Designing a minibinder against a MafI family immunity protein

The target was a MafI family immunity protein from Bacteroidota, or possibly one domain of it. Its binding site was a mostly helical surface where acidic side chains lay among tyrosines, threonines and a few hydrophobic residues.

Target sequence: MNKLNDTLNRLIEISKVLGLNDIDLNSAREYVMHNEYGLSFDTLITQLYEYDIEINIEFYELLVQIGKVLNLDENSYSFMKELIRDGKTIPKTVKDELSIVITSLKK

Starting binder, 66 residues: MAEEKIEELRRLTEEKLAALRSGDPARVTELARQFWREYREAIVLWKKSGVSQDERRERFAPFRAA

Predicted starting complex, target first:
């Protein structure tokens, strides 16, 4: 399993815990299944923003890492910074998972 | 303009369906990426302009089946 496939699947599951609806989650999963990693990423960031799903700094860092792998200009996802709040409602399980995923991506 | 965004999304949807019928998967992927770019630009614009989520969902309703 390649790193991008695994990373996007993990981002999808984190997004589920943060509250993204199942229709959009399943759409993103379908894209990953067909190796459309860019479309999966587009689906997630667009719909998280549409529904005002709070994220934290670490989530945004993960977006930056994925965006770099996808060769996207930062302006393609920098609007997601608007979803960063104080992080008090972000579950510890999400924070722990983000730490693991980000560590696995850095070399 | 709201109307301009909806027309562009419609055009991209029609082109994507045509590419699907012709069996051109690379073009389908490219058109889908253009669609998502226009879609999120519309969301950003409309949220900043105070358009409610319910109204945004109604505006996007024709495209959710694609």
């Amino acid at each position: 399993m390649n790193k991008l496939n695994d990373t996007l699947n993990r981002l999808i599951e984190i997004s589920k815990v943060l509250g993204l609806n199942d229709i959009d989650l399943n759409s993103a999963r379908e894209y990953v299944m067909h190796n459309e990693y860019g479309l999966s990423f587009d689906t997630l960031i667009t719909q998280l923003y549409e529904y005002d799903i709070e994220i934290n700094i670490e989530f945004y860092e993960l977006l930056v890492q994925i965006g770099k792998v996808l060769n996207l200009d930062e302006n393609s996802y920098s609007f997601m910074k608007e979803l960063i709040r104080d992080g008090k409602t972000i579950p510890k399980t999400v924070k722990d998972e983000l730490s693991i995923v980000i560590t696995s991506l850095k070399k | 303009m709201a109307e301009e965004k909806i027309e562009e999304l419609r055009r991209l949807t029609e082109e994507k369906l045509a590419a699907l019928r012709s069996g051109d998967p690379a073009r389908v992927t490219e058109l889908a990426r253009q669609f998502w770019r226009e879609y999120r630009e519309a969301i950003v614009l409309w949220k900043k302009s105070g358009v409610s989520q319910d109204e945004r969902r109604e505006r996007f309703a024709p495209f959710r089946a694609a």

All structures and binding outcomes described here were predicted by computer, and none was measured.

The binder's second helix ran along the site, from target Glu36 and Leu39 at one end to Tyr49, Asp52 and Phe79 at the other. Its third helix met target Glu50 and Tyr51.

The first design combined K47F and R56Y. Binder Lys47 had rested against target Tyr49, hydrogen-bonded to its backbone and formed a salt bridge with Asp52, while binder Arg56 had held both the backbone and the carboxylate of target Glu50. Predicted binding was far weaker, and the binder could not be placed reliably. The aromatic rings probably could not replace positive charges beside these acids.

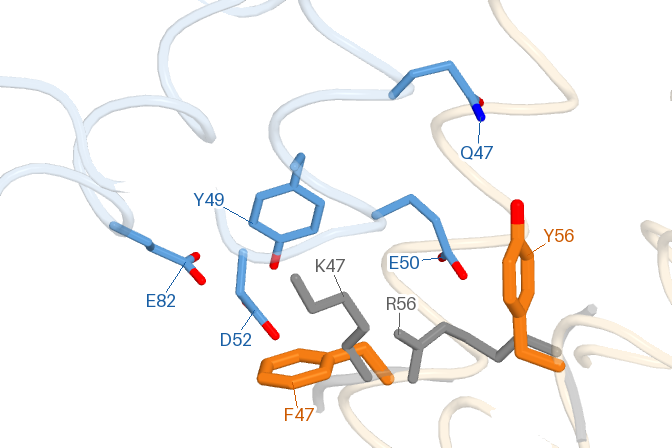
K47F and R56Y laid onto the earlier pose, with old side chains in gray, new ones in orange and target residues, including Tyr49, Glu50 and Asp52, in blue. Here and below, any dashes link polar atoms that lie close in one sampled model; the text goes by what most predictions agree on, which may be fewer bonds.

The next design paired Y39R with R56D. Binder Tyr39 had leaned on target Thr46, and Arg56 had been the partner of target Glu50. This design came out far behind in the prediction, with no dependable pose. An aspartate facing Glu50 may have been repelled, though the two mutations were not separated.

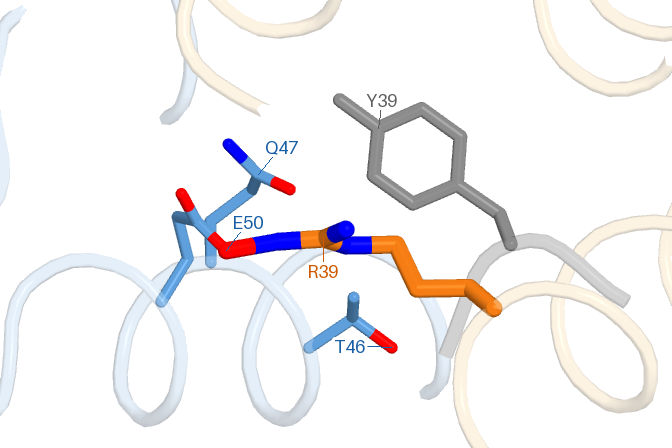
Y39R with target Thr46, Gln47 and Glu50.

K47E reversed the charge that had faced target Asp52, and its companion, R64A, shortened an arginine with no lasting target contact. Predicted binding fell sharply, leaving the arrangement uncertain. Repulsion between the new glutamate and Asp52 was a likely contributor.

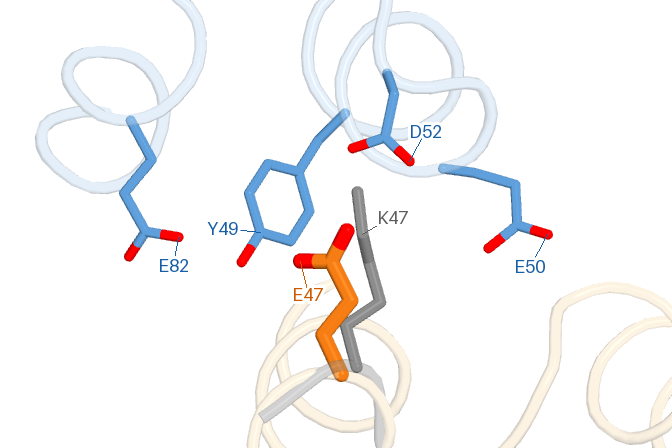
K47E laid onto the earlier pose, near target Tyr49, Glu50 and Asp52.

T29N and Q53W changed opposite ends of the interface. Binder Thr29 had hydrogen-bonded to target Glu36, and binder Gln53 had touched target Tyr51 and bonded to the Glu50 backbone. The pair came out behind the starting design in the prediction. Without a trustworthy pose, the cause remained unclear.

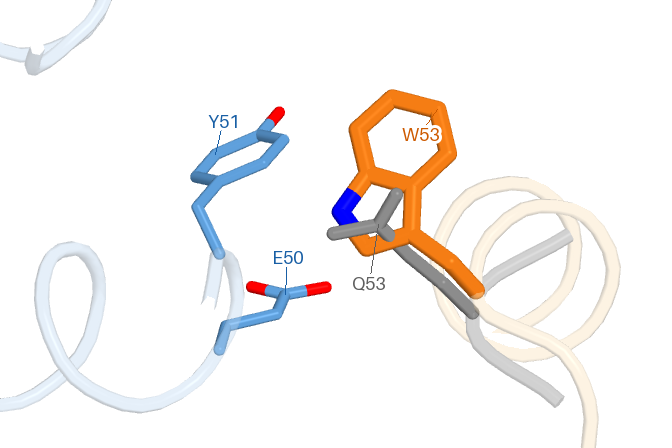
Q53W beside target Glu50 and Tyr51.

R40L and R64L each exchanged arginine for leucine. Binder Arg40 had formed a salt bridge with target Asp42, bonded to the Ser76 backbone and touched Phe79, whereas Arg64 had no regular partner. Predicted binding was about the same, and the mutations were not kept. Leu40 lay against target Thr46 and Phe79, while Leu64 stayed unengaged. Nonpolar contact may have made up for the lost polar bonds.

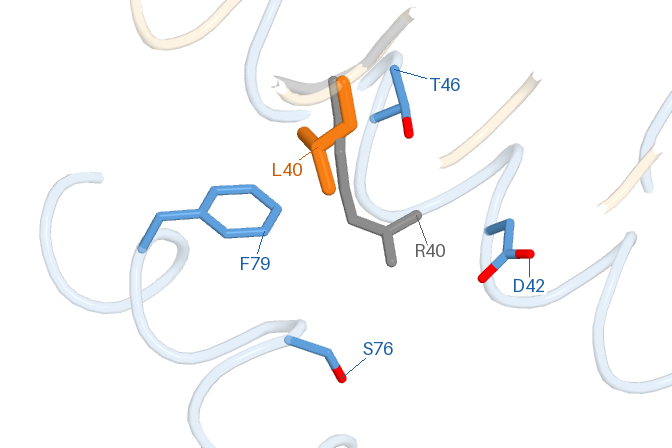
R40L among target Asp42, Thr46, Ser76 and Phe79.

In another design, W36N replaced the ring that had covered target Asp42, Thr43 and Thr46, and K47M replaced the lysine at target Tyr49 and Asp52. The prediction put it far behind and gave no clear placement. Methionine is roughly as long as lysine but uncharged, and asparagine covers much less surface than tryptophan, so either loss could have mattered.

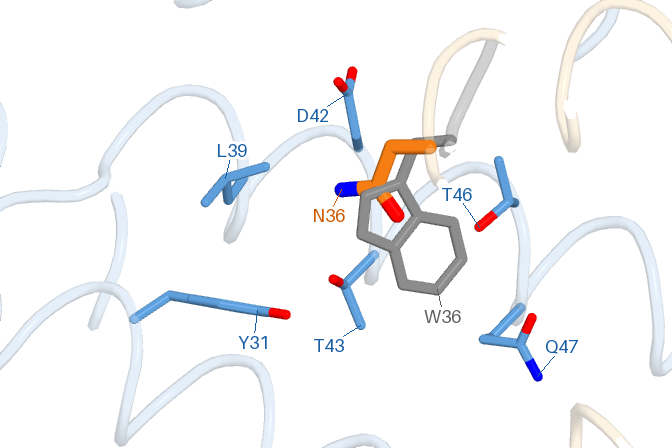
W36N with target residues including Asp42, Thr43 and Thr46.

V44R and K48E came next. Binder Val44 had sat against target Tyr49 and Phe79, and binder Lys48 had paired with target Glu82. Predicted binding hardly moved, so the starting design stayed. Arg44 only grazed Tyr49, and Glu48 found no stable partner. Elsewhere, binder Arg40 traded its hydrogen bond to target Ser76 for one to Thr46, and Arg56 settled against target Glu50. Either the lost contacts mattered little or these adjustments offset them.

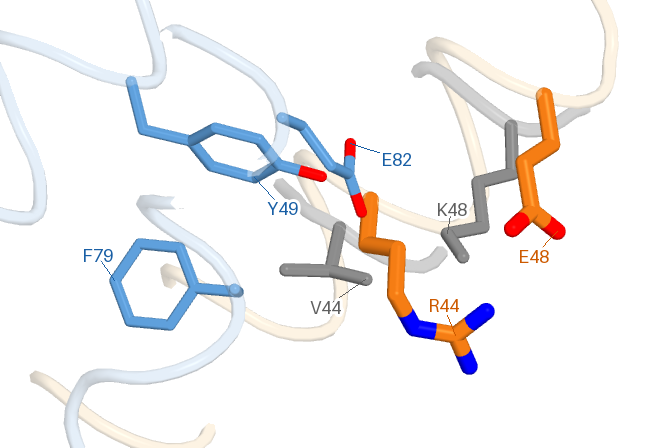
V44R and K48E with target Tyr49, Phe79 and Glu82.

W36H alone put a smaller ring where tryptophan had met target Asp42, Thr43 and Thr46. The design came out about level in the prediction and was not retained. His36 hydrogen-bonded to target Tyr31 and touched Leu39. Binder Thr29 and Ala32 lost their contacts, but Arg33 gained a salt bridge to target Glu36 and Ile43 reached target Thr46. This end of the interface seemed able to rearrange at little cost.

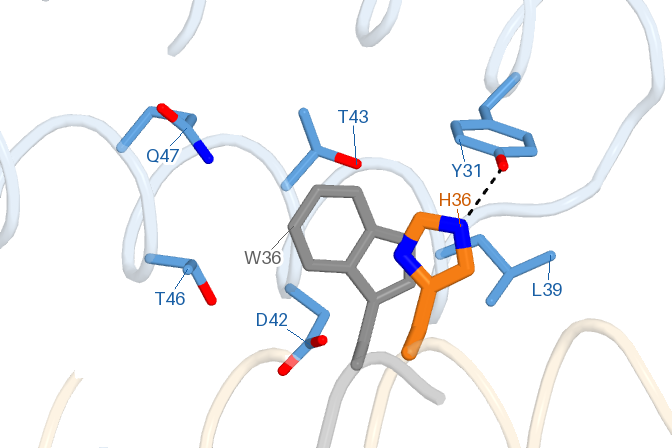
W36H with target residues including Tyr31, Leu39 and Asp42.

R40L then returned alongside K47V, removing the side chains that had bridged to target Asp42 and Asp52, respectively. Predicted binding was much weaker, and no convincing pose emerged. Because R40L had been tolerated in the company of R64L, the loss of Lys47 was the likelier cause.

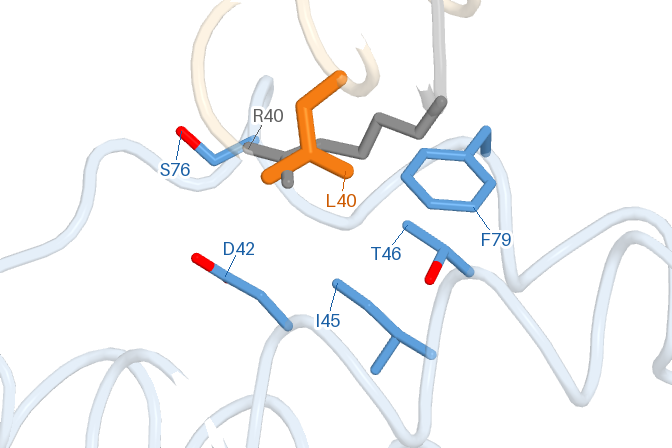
R40L with target Asp42, Ile45, Thr46, Ser76 and Phe79.

The single mutation R56N replaced the arginine that had gripped target Glu50. Predicted binding was weaker, and the binder's position became uncertain. Here the effect belonged to one position, probably because short, neutral asparagine offered neither the reach nor the charge to engage that glutamate.

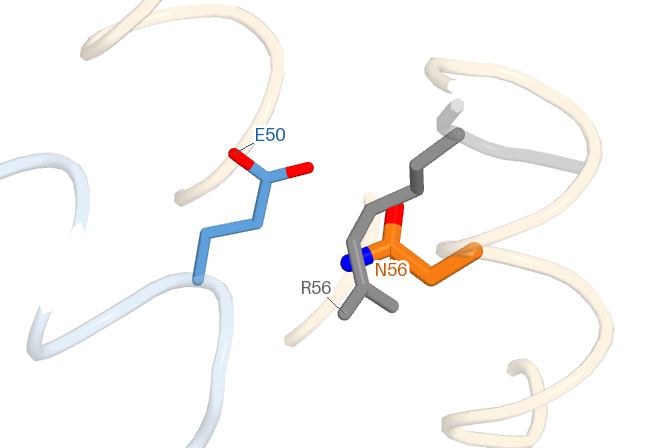
R56N beside target Glu50.

I43K was combined with K47F. Binder Ile43 had lain against target Tyr49 and Glu50, one helical turn from the lysine that bridged to target Asp52. The design fell far behind in the prediction and lacked a reliable pose. A new lysine nearby apparently could not stand in for Lys47, and losing the isoleucine may have added to the cost.

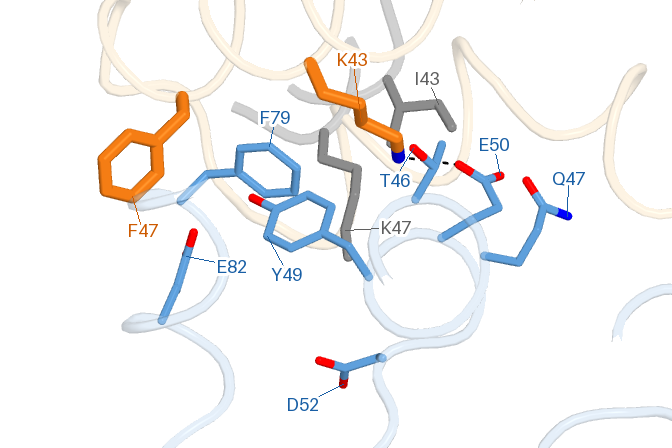
I43K and K47F with target residues including Tyr49, Glu50 and Asp52.

Y39K, made alone, replaced the tyrosine resting on target Thr46. Predicted binding was stronger, and this became the best design so far. Lys39 kept the Thr46 contact and added a hydrogen bond to target Gln47 and a salt bridge to Glu50. Binder Arg56 moved its salt bridge to target Asp52, which also bonded to binder Gln53, and Trp36 reached target Gln47. Lysine probably suited this spot because its carbon chain preserved packing while its charged tip found polar partners.

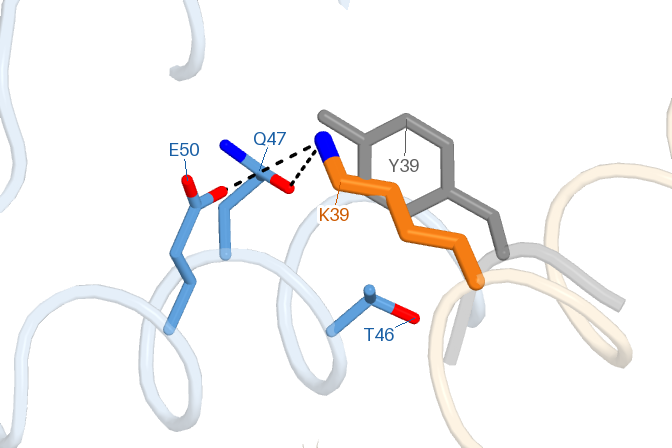
Y39K with target Thr46, Gln47 and Glu50.

R57E and F60L were added to that design, in which binder Arg57 had touched target Tyr51 and binder Phe60 had touched target Glu50. The pair came out ahead in the prediction and was carried forward with Y39K. Glu57 hydrogen-bonded to Tyr51, although it sat near the like charge of Glu50, and Leu60 made no lasting contact. The salt bridge with Glu50 passed from Lys39 back to Arg56, and Gln53 lost its bond to target Asp52. The new hydrogen bond and restored arginine pairing may have outweighed the repulsion, but neither mutation could be credited alone.

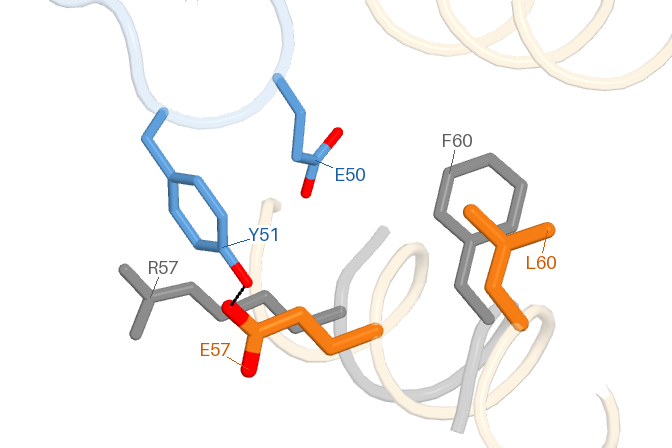
R57E and F60L beside target Glu50 and Tyr51.

R33V and K47M followed. In the best design so far, binder Arg33 lay along target Gly38 and Leu39 and paired with Asp42, while Lys47 still held target Tyr49 and Asp52. Predicted binding dropped steeply, with no well-defined pose. Removing positive charges from both ends of the contact helix probably suited the acidic surface poorly.

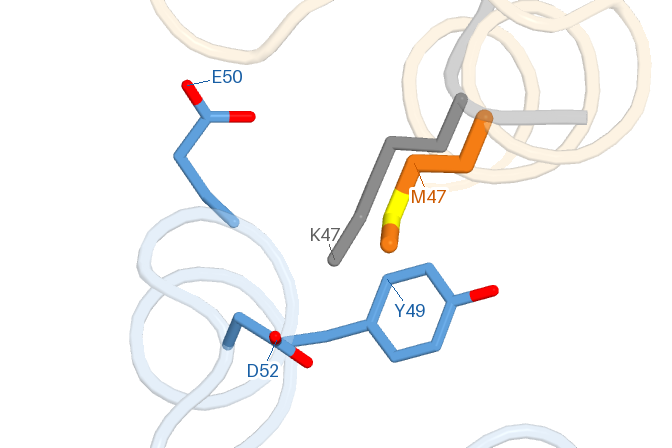
K47M with target Tyr49, Glu50 and Asp52.

K47M was also paired with R56K, altering the lysine at target Tyr49 and Asp52 and the arginine at target Glu50. In the prediction this design trailed far behind. The binder shifted, bringing Met47 against target Phe79 and Glu82 and letting Lys56 bond to Tyr49. Binder Arg33 and Lys39 gained salt bridges, but Thr29, Ile43 and Val44 lost contacts. The shift suggested that Lys47 and Arg56 had helped hold the helices in register.

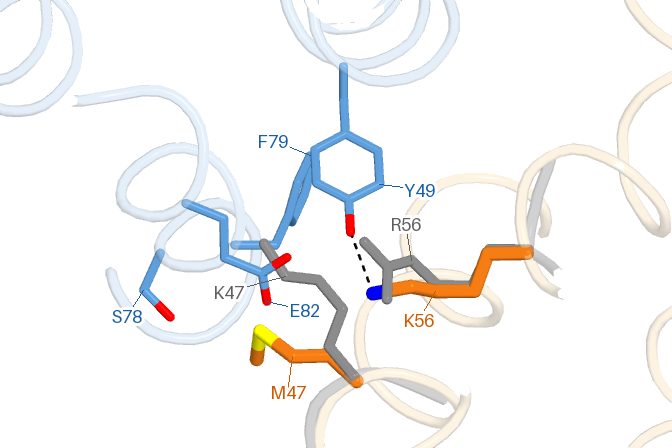
K47M and R56K, with the old binder laid onto the new pose, near target Tyr49, Ser78, Phe79 and Glu82.

V44I and Q53L changed the valine lying against target Tyr49 and Phe79 and the glutamine that by now only touched target Tyr51. The prediction showed stronger binding, and both were kept. Ile44 retained the same aromatic partners, Leu53 contacted target Glu50 and Tyr51, and binder Glu57 no longer crowded Glu50. Fuller hydrophobic packing and reduced repulsion were plausible reasons, though each mutation's share was unknown.

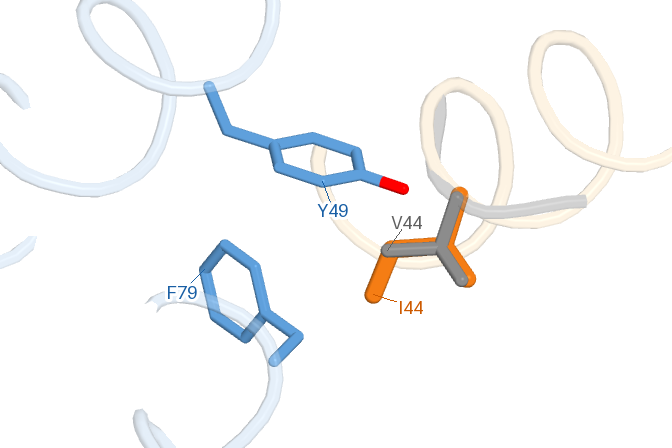
V44I against target Tyr49 and Phe79.

This was the best design overall. It carried Y39K, V44I, Q53L, R57E and F60L, had a confidently modelled interface, and was predicted to bind far more strongly than the starting design.

Final binder: MAEEKIEELRRLTEEKLAALRSGDPARVTELARQFWREKREAIILWKKSGVSLDEREERLAPFRAA

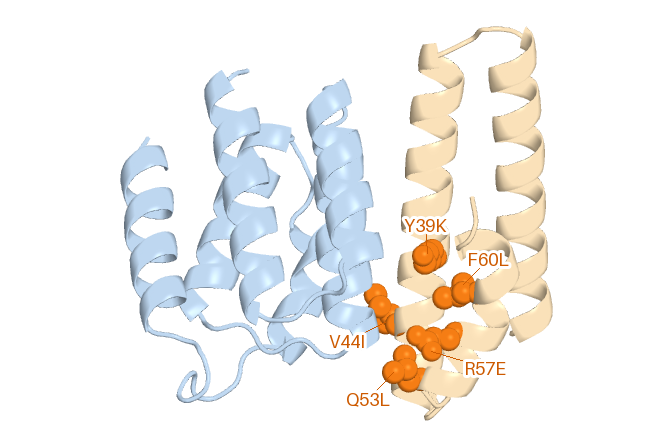
The whole final complex, with the target in pale blue, the binder in pale orange and side chains that differ from the start as orange spheres.

Taken together, the predictions favored long, positive side chains facing target Tyr49, Glu50 and Asp52, above all binder Lys47 and Arg56. Every design that replaced either fell behind, although only Arg56 was mutated alone. They also favored lysine over tyrosine at binder position 39, within reach of target Gln47. Isoleucine at 44 with leucine at 53 did well against the target's aromatic rings, as did glutamate at 57, bonded to target Tyr51, with leucine at 60, but these were supported only as pairs.

Binder positions 36 and 40 were more forgiving, accepting histidine and leucine, respectively, and the salt bridge from Lys48 appeared dispensable in the one design that removed it. The predictions argued against neutral or acidic residues at binder positions 47 and 56, and favored keeping those charges while adding modest hydrophobic contact around them.